Target, Protein FAM136A from Pectinidae: MEAAQARVQNAVTARSEELEKGQIRSVEAEMYKCNLKCVENQSYSVEDKDHCLERCSSRMMQIQKYVQSEMEAYQNRLQRCAMDCQDKARDKMPASPKDGVVDKIRGELEKCMINCADSHVELVGPMFKRMGKSIASNKYS
Starting nanobody, numbered sequentially along its chain: QVQLVESGGGLVQAGGSLRLSCAASGFIDDILVMAWYRQAPGKEREWVAAIAVAFSGTKYADSVKGRFTISRDNAKNTVYLQMNSLKPEDTAVYYCYVLGRSQYWGQGTQVTVSA

Computed backbone of the complex, before any changes:
């Protein structure tokens, strides 16, 4: 079970780093350049400066919300898959199991959860490709 | 030989909160699931909430959704049940359950919710 969890985490971590370096970091750099221009403008009132800064951060805020929403959807799918496995095991478990029955059901449960992990590892690449395209085109909500 | 010990039960008024804890007396190998069950007088034991160790998936019985929260301490293999907005219908003996290589049941802790 631990190895399957690690496969999911490693896939997400690797693709998340690629997305950050490939599409997000340049947007962050442009935000800081934009911020500097806002604060250097001595003709702005405090309110004008704050509005200027809000405009500079708008795209980064949209990206953060978008990525978080996609990651939450992925995590929720994985959790539901694991909980469906547990429901099956709970339904099969007799009130007073005979010798070997618990070990058999436990083995089936663990296999089911490993299958959840591996099926969702396969989704990580396409998911991050889609996010990269959305960020590059500035089309997300 | 390994025993689960629940704590945190007691008497509370309706609308109140309690937090149950469950700790093992020794090592439990390859834990997959931790759960809470309850049994009211004259009724069958019913499942309340579960947490899968993998991916920290949680699930709740419909009667407790939005009011109860199951959680675990990753370092200690301890499971908790935060019970909020308690109702008289929640009165029961609450049992901790762990599925590792074997299954383990706690002795139960009484929760009584007065009107």
């Amino acid at each position: 079970m631990e190895a399957a969890q690690a496969r999911v985490q490693n896939a997400v971590t690797a693709r998340s780093e690629e997305l950050e370096k490939g599409q997000i970091r340049s947007v962050e750099a442009e935000m800081y350049k934009c911020n500097l221009k806002c604060v250097e403008n001595q003709s702005y009132s405090v309110e004008d400066k704050d509005h200027c800064l809000e405009r500079c951060s708008s795209r980064m805020m949209q990206i953060q919300k978008y990525v978080q929403s996609e990651m939450e959807a992925y995590q929720n799918r994985l959790q539901r898959c694991a909980m469906d496995c547990q429901d099956k095991a709970r339904d099969k478990m007799p009130a007073s199991p005979k010798d070997g029955v618990v070990d058999k059901i436990r083995g089936e449960l663990e296999k089911c959860m490993i299958n959840c992990a591996d099926s969702h590892v396969e989704l990580v690449g396409p998911m991050f490709k889609r996010m990269g395209k959305s960020i590059a085109s500035n089309k997300y909500s | 030989q390994v025993q689960l010990v629940e704590s945190g039960g007691g008497l509370v008024q309706a609308g109140g909160s309690l937090r149950l804890s469950c700790a093992a007396s020794g090592f439990i190998d390859d834990i997959l699931v931790m759960a809470w069950y309850r049994q009211a007088p004259g009724k069958e034991r019913e499942w309340v909430a579960a947490i899968a160790v993998a991916f920290s998936g949680t699930k709740y019985a419909d009667s407790v959704k939005g009011r109860f929260t199951i959680s675990r301490d990753n370092a200690k293999n301890t499971v908790y049940l935060q019970m909020n907005s308690l109702k008289p219908e929640d009165t029961a003996v609450y049992y901790c359950y762990v599925l590792g290589r074997s299954q383990y049941w706690g002795q139960g802790t009484q929760v009584t919710v007065s009107a």
Everything here, from the structures to the verdicts on binding, is computed; nothing has been measured.

### Step 1: Leu32 and Lys59

Q: The first step makes two substitutions in the nanobody, Leu32 to Tyr in CDR1 and Lys59 to Tyr in CDR2. Leu32 lies against target residues Arg106, Leu109 and Glu110. Lys59 rests on Met83 and Asp87 and forms a salt bridge with Asp87. Can two tyrosines do these jobs?

A: The pair scores far below the starting design, which remains the current lead. The model no longer places the nanobody with confidence, so there are no new contacts to read. One likely factor is charge: tyrosine is neutral and cannot replace lysine's salt bridge with Asp87. The two changes came together, so neither can be blamed alone.

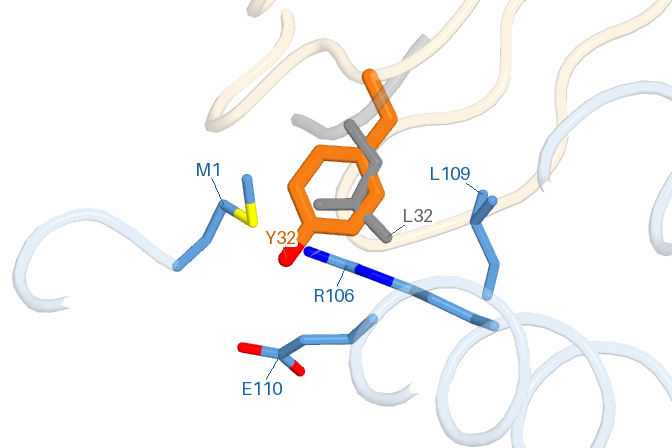
Leu32 to Tyr in close-up, with the old side chain gray, the new one orange and target residues Met1, Arg106, Leu109 and Glu110 blue. The close-ups each come from a single predicted structure, whose polar contacts are dashed; the text counts only contacts that most of the models share.

### Step 2: Gly57 and Arg101

Q: Here Gly57 in CDR2 becomes Pro and Arg101 in CDR3 becomes Glu. Gly57 makes only light contact with the target's Gln79 and Met83. Arg101 sits near the target's Arg106, positive beside positive. Does reversing that charge help when the glycine changes too?

A: The predicted effect is strongly negative, and the current lead stands. The binding pose becomes uncertain, so no glutamate contact with Arg106 can be claimed. Glutamate's charge looks suitable beside an arginine, but proline is much more rigid than glycine and may disturb the loop. This step cannot separate the two.

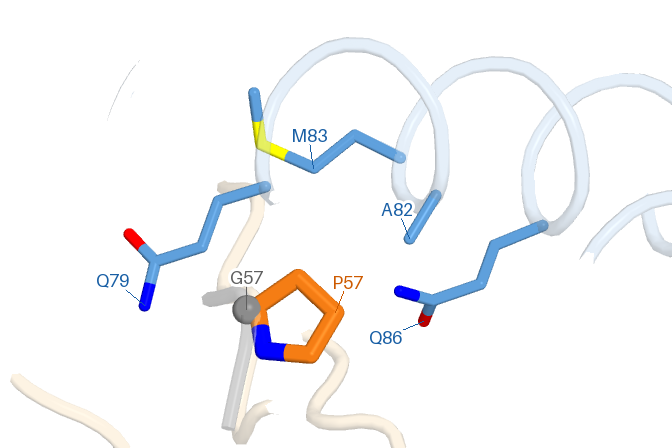
Gly57 to Pro in close-up, with target residues Gln79, Ala82, Met83 and Gln86.

### Step 3: Gly100

Q: Gly100, in CDR3, uses its backbone to hydrogen-bond with the target's Arg106. What happens when it is replaced by Asn, which brings a polar side chain?

A: Predicted binding is greatly reduced, and Gly100 stays in the current lead. The model loses its clear view of how the two proteins meet, and the old hydrogen bond can no longer be counted on. Glycine has no side chain, so a plausible reading is that the added bulk of asparagine is unwelcome here.

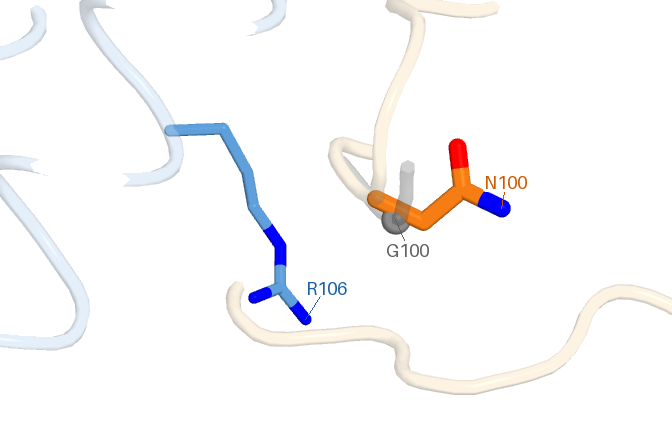
Gly100 to Asn in close-up, with target residue Arg106.

### Step 4: Gly57 to Arg

Q: Back at Gly57, with its light contact to Gln79 and Met83 of the target, the substitution is now Gly to Arg. Could a long, positively charged side chain find more to hold?

A: By the model, this variant is far less likely to bind than the current lead, which is kept. No dependable arrangement emerges, so arginine gains no contact that can be trusted. Size is the simplest suspect: arginine puts a large side chain where glycine has none.

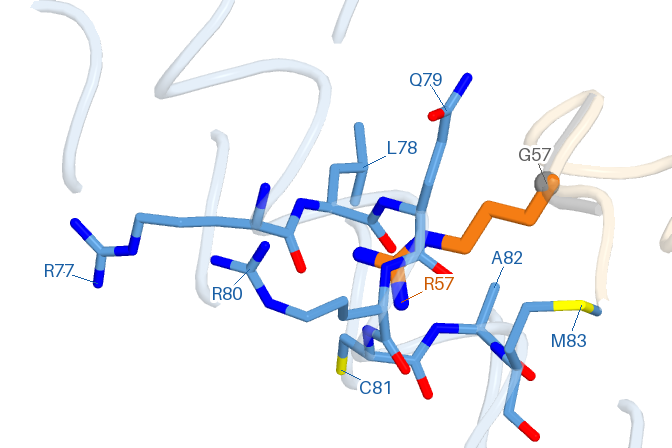
Gly57 to Arg, laid onto the earlier design's pose, with target residues Arg77 through Met83.

### Step 5: Val53

Q: Val53 in CDR2 lightly touches the target's Gln5. Val53 to Leu is a modest substitution, one nonpolar side chain for a slightly larger one. Is it tolerated?

A: It is predicted to diminish binding by a wide margin, and valine remains in the current lead. Confidence in the docked arrangement disappears. The contacts do not explain why so mild a change costs so much; Val53 had little direct contact to lose.

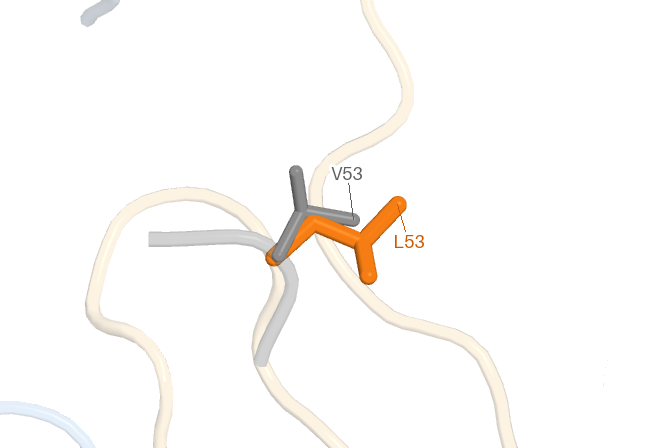
Val53 to Leu, laid onto the earlier design's pose, with no target residue close enough to be drawn.

### Step 6: Thr58

Q: Thr58, also in CDR2, lightly meets the target's Met83. The substitution is Thr58 to Pro. Does a stiffer residue suit this stretch of the loop?

A: The variant scores far below the current lead, so threonine stays. The model cannot settle on a binding arrangement, and no contact for Pro58 can be reported. Proline restricts the backbone and lacks threonine's hydroxyl group, and either difference might matter.

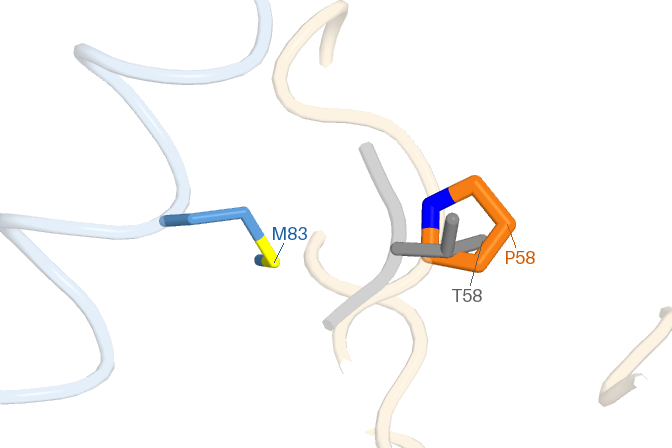
Thr58 to Pro, laid onto the earlier design's pose, with target residue Met83.

### Step 7: Gly57 to Pro, alone

Q: Gly57 to Pro returns, this time without any change at Arg101. The glycine still has only its slight contact with Gln79 and Met83 of the target. How does proline fare by itself?

A: Predicted binding is again sharply reduced, and the current lead is unchanged. The pose is once more unreliable. This isolates the proline: it is enough to produce a large loss without the glutamate of step 2, whose own effect remains unknown. Proline's rigidity in place of flexible glycine is a reasonable explanation.

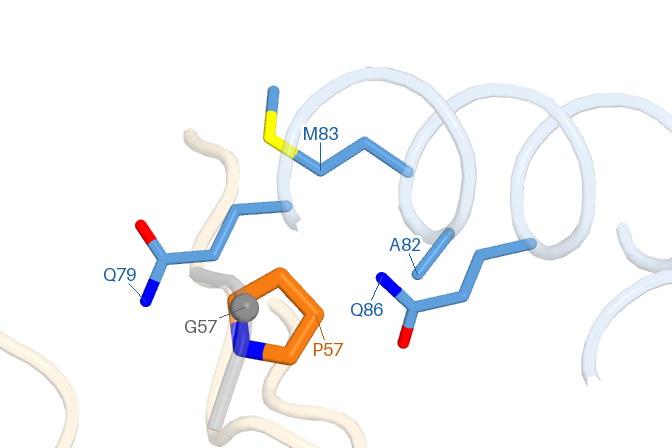
Gly57 to Pro as a single substitution, with target residues Gln79, Ala82, Met83 and Gln86.

### Step 8: Phe55 and Leu99

Q: Two nonpolar residues change together: Phe55 to Glu in CDR2 and Leu99 to Asn in CDR3. Phe55 lies against the target's Met1, Gln5, Leu78 and Ala117, while its backbone hydrogen-bonds to Gln5, Gln75 and Gln79. Leu99 makes slight contact with Val102, Arg106 and Leu109. Can this surface accept more polar side chains?

A: The predicted effect is negative, and large. The current lead keeps both original residues. No trustworthy pose remains from which to read new contacts. A charged glutamate is probably a poor match for the nonpolar Met1, Leu78 and Ala117, though the asparagine may share the blame.

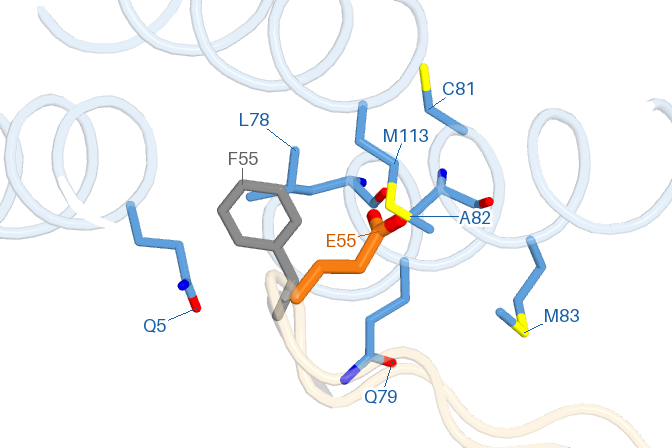
Phe55 to Glu, laid onto the earlier design's pose, with target residues including Gln5, Leu78, Met83 and Met113.

### Step 9: Phe55 to His

Q: Now Phe55 changes alone, to His. The ring against Met1, Gln5, Leu78 and Ala117 of the target is replaced by another aromatic ring, smaller and more polar. Is aromaticity enough?

A: Apparently not: the model rates this variant far less likely to bind, and Phe55 remains in the current lead. The predicted placement of the nanobody is lost again. Histidine's greater polarity may suit these nonpolar neighbors less well, which also fits the result with glutamate.

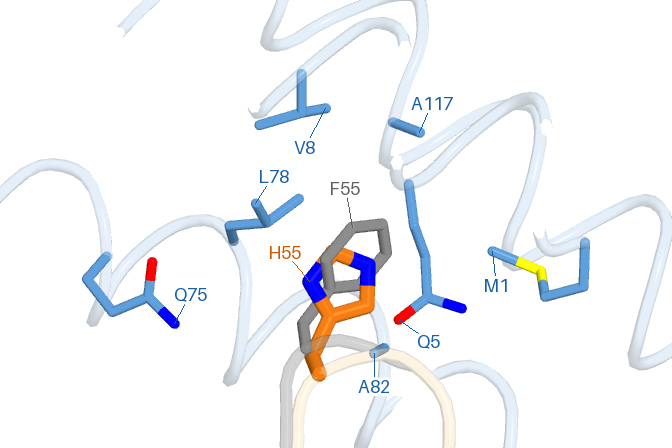
Phe55 to His, laid onto the earlier design's pose, with target residues including Met1, Gln5, Leu78 and Ala117.

### Step 10: Thr58 and Lys59

Q: Thr58 becomes Tyr and Lys59 becomes Arg. Thr58 has its light touch on the target's Met83; Lys59 rests on Met83 and Asp87 and is salt-bridged to Asp87. Will arginine, which keeps the positive charge, serve as well as lysine?

A: The pair scores below the current lead, a clear loss but not among the largest, and neither change is kept. This time the pose holds. Arg59 still lies against Met83 and Asp87, and its salt bridges reach both Asp84 and Asp87. Tyr58 still touches Met83 only lightly. The contacts therefore do not explain the drop, and the two effects cannot be separated.

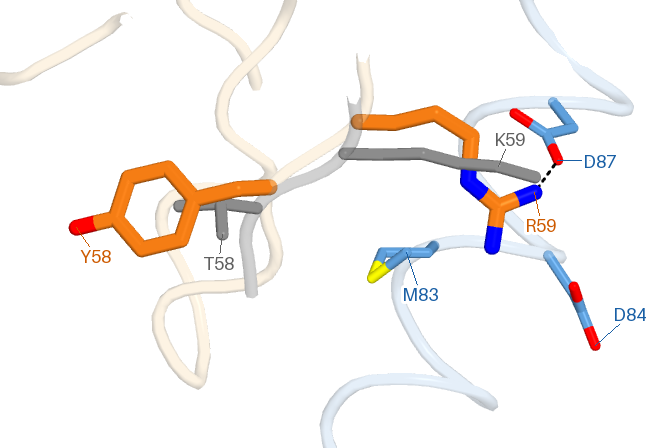
Thr58 to Tyr and Lys59 to Arg, with target residues Met83, Asp84 and Asp87.

### Step 11: Leu32 to Trp

Q: Leu32 lies against Arg106, Leu109 and Glu110 of the target. What if it becomes Trp, a much larger aromatic residue?

A: Trp32 is predicted to diminish binding severely, so leucine stays in the current lead. The model offers no firm arrangement in which the tryptophan does useful work. Its bulk may be more than this site can accommodate.

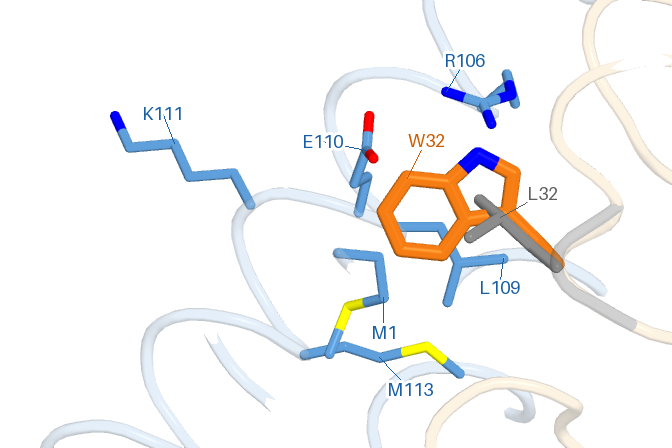
Leu32 to Trp, laid onto the earlier design's pose, with target residues including Arg106, Leu109, Glu110 and Met113.

### Step 12: Leu32 to Phe

Q: Phe is a smaller aromatic than Trp and, like leucine, nonpolar. Does Leu32 to Phe preserve the contact with the target's Arg106, Leu109 and Glu110?

A: Predicted binding is again much reduced, and the current lead keeps Leu32. The interface cannot be placed with confidence. Since phenylalanine is also nonpolar, greasiness alone does not seem sufficient; the larger, flat ring may fit less well than leucine's compact side chain.

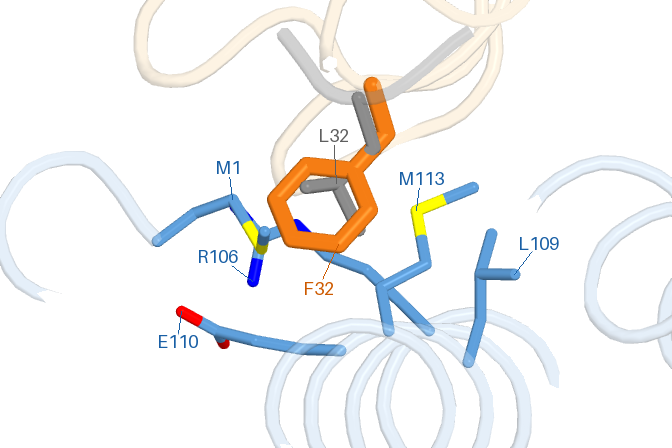
Leu32 to Phe in close-up, with target residues Met1, Arg106, Leu109, Glu110 and Met113.

### Step 13: Thr58 to Trp

Q: Thr58 barely reaches the target's Met83. Could Thr58 to Trp turn that into something more substantial?

A: The variant scores far below the current lead, and threonine is retained. The pose survives, but Trp58 makes only slight contact with Gln79 and Met83. A large side chain has gained little here, and its bulk may carry a cost that the contacts do not show.

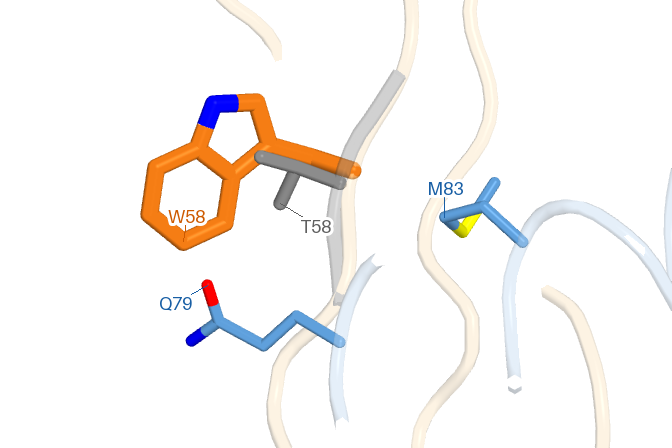
Thr58 to Trp in close-up, with target residues Gln79 and Met83.

### Step 14: Gly57 and Gln103

Q: Gly57 to Pro is paired with Gln103 to His in CDR3. Gly57 lightly touches Gln79 and Met83, while Gln103 lies against the target's Val102. Does the histidine change the picture?

A: The model strongly disfavors the pair, and the current lead carries on with glycine and glutamine. No reliable contacts can be assigned to either new residue. Proline alone already gave a large loss in step 7, so this result says little about histidine itself.

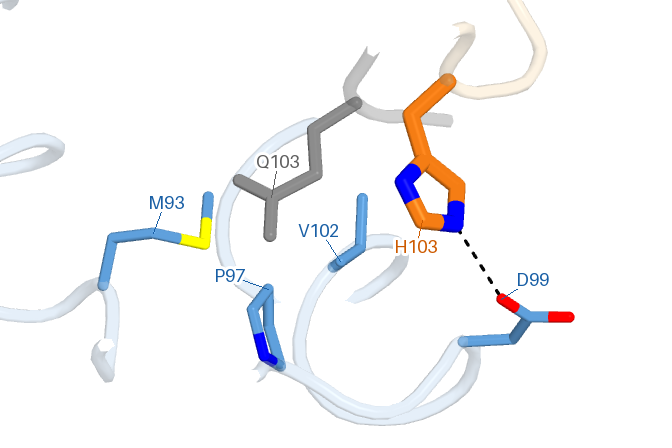
Gln103 to His in close-up, with target residues Met93, Pro97, Asp99 and Val102.

### Step 15: Ser56 and Ser102

Q: Two small polar residues change: Ser56 to Asn in CDR2 and Ser102 to Asp in CDR3. Ser56 lightly touches the target's Gln79, and Ser102 lightly touches Val102. What do a larger polar side chain and a negative charge bring?

A: Predicted binding is improved. Both substitutions are carried forward, and the design with Asn56 and Asp102 becomes the current lead. Yet the listed contacts hardly move: Asn56 still brushes Gln79, and Asp102 still brushes Val102. They do not explain the gain, nor do they show which substitution supplies it.

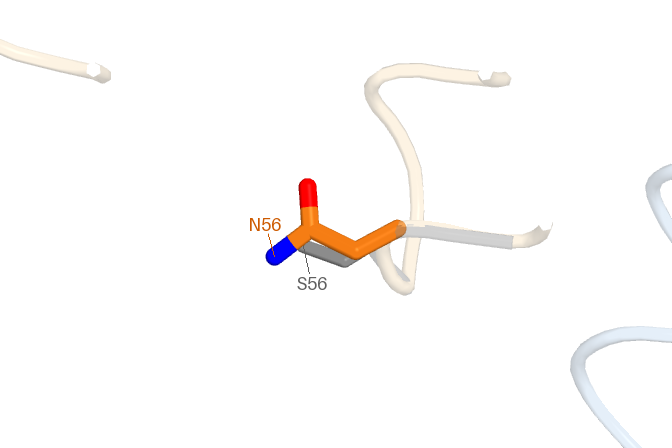
Ser56 to Asn in close-up, with no target residue close enough to be drawn.

### Step 16: Asp30 and Tyr97

Q: Starting from the new lead, Asp30 in CDR1 becomes Lys and Tyr97 in CDR3 becomes Leu. Asp30 hydrogen-bonds to the target's Arg106 through its backbone; Tyr97 lightly touches Met93. Is a positive charge welcome at position 30?

A: The pair scores far below the current lead, which keeps Asp30 and Tyr97. Lys30 retains the backbone hydrogen bond and also lies against Arg106, while Leu97 has no steady contact with the target. The nanobody's Arg101 no longer sits close to Arg106. Placing positive lysine against positive arginine is a likely penalty, but the change at Tyr97 may contribute too.

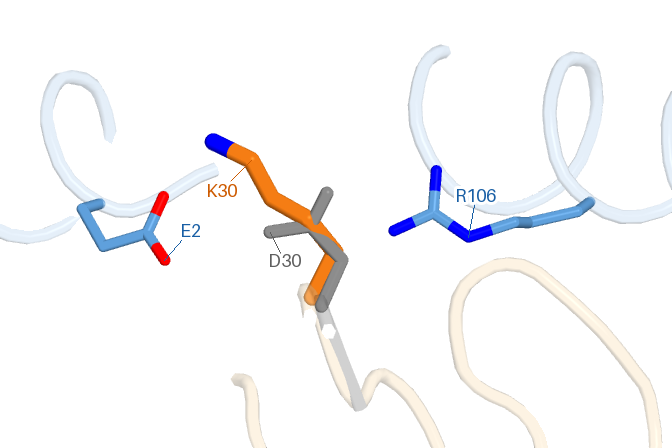
Asp30 to Lys in close-up, with target residues Glu2 and Arg106.

### Step 17: Ala54

Q: Ala54 in CDR2 makes light contact with the target's Met1, Gln5, Ala82 and Met113. The substitution is Ala54 to Pro. Proline has been tried elsewhere in this loop; how does it behave here?

A: It is predicted to boost binding, and Pro54 joins Asn56 and Asp102 in the current lead. Pro54 now lies more firmly against Met1 and Met113, and the nanobody's neighboring Ala52 packs against Ala82. Asp102 also comes close to the target's Asp103, an unfavorable pairing of like charges that does not cancel the predicted gain. Proline's larger nonpolar surface probably suits the two methionines.

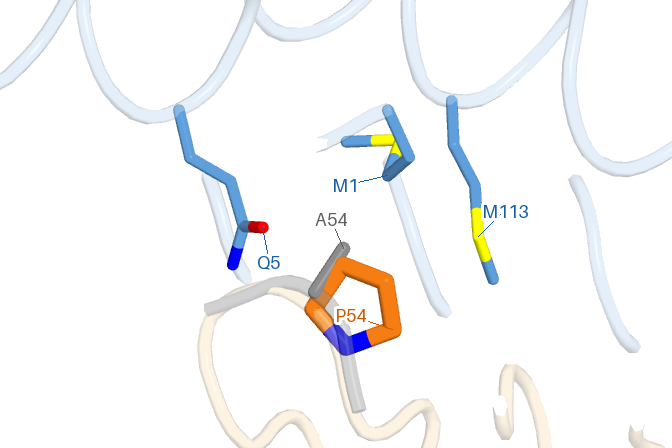
Ala54 to Pro in close-up, with target residues Met1, Gln5 and Met113.

### The best design

The design from step 17 is the overall best, scoring far above the starting nanobody. It carries Ala54 to Pro, Ser56 to Asn and Ser102 to Asp.

Final nanobody: QVQLVESGGGLVQAGGSLRLSCAASGFIDDILVMAWYRQAPGKEREWVAAIAVPFNGTKYADSVKGRFTISRDNAKNTVYLQMNSLKPEDTAVYYCYVLGRDQYWGQGTQVTVSA

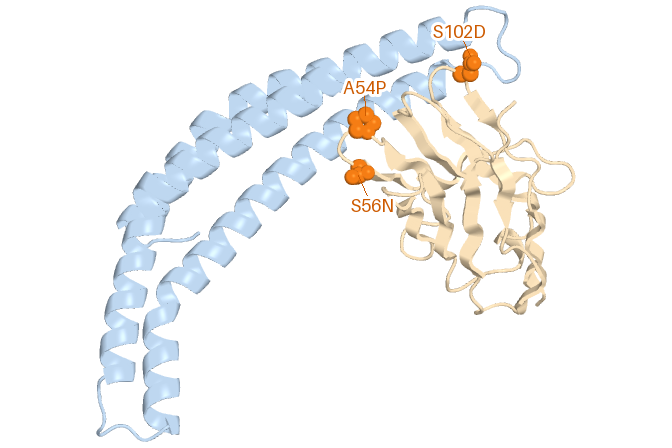
The whole final complex, with the target pale blue, the nanobody pale orange and the side chains that differ from the start shown as orange spheres.

### What this target wants from a binder

The predictions favor a nonpolar CDR2 tip against the target's Met1, Leu78, Met113 and Ala117. Phe55 is central: histidine alone fares far worse, as does glutamate in a paired change. Proline at position 54 adds useful nonpolar contact.

Nearby, Asp87 favors a positive partner. Lys59 fills that role, and arginine can keep the salt bridge, though its paired trial still lost ground. At position 32, the predictions favor leucine against Arg106, Leu109 and Glu110; phenylalanine and tryptophan each do far worse alone.

Arg106 also receives backbone hydrogen bonds from Asp30 and Gly100. The model favors keeping Gly100, and suggests caution about adding positive charge at position 30, although that evidence comes from a pair.

Some positions matter despite light contact. Gly57 tolerates neither proline nor arginine in these predictions, Val53 does not tolerate leucine, and Thr58 fares badly as proline or tryptophan. Proline is thus favored at 54 but not at 57 or 58: its value depends on position. Asn56 and Asp102 are worth keeping together, with their separate contributions still open.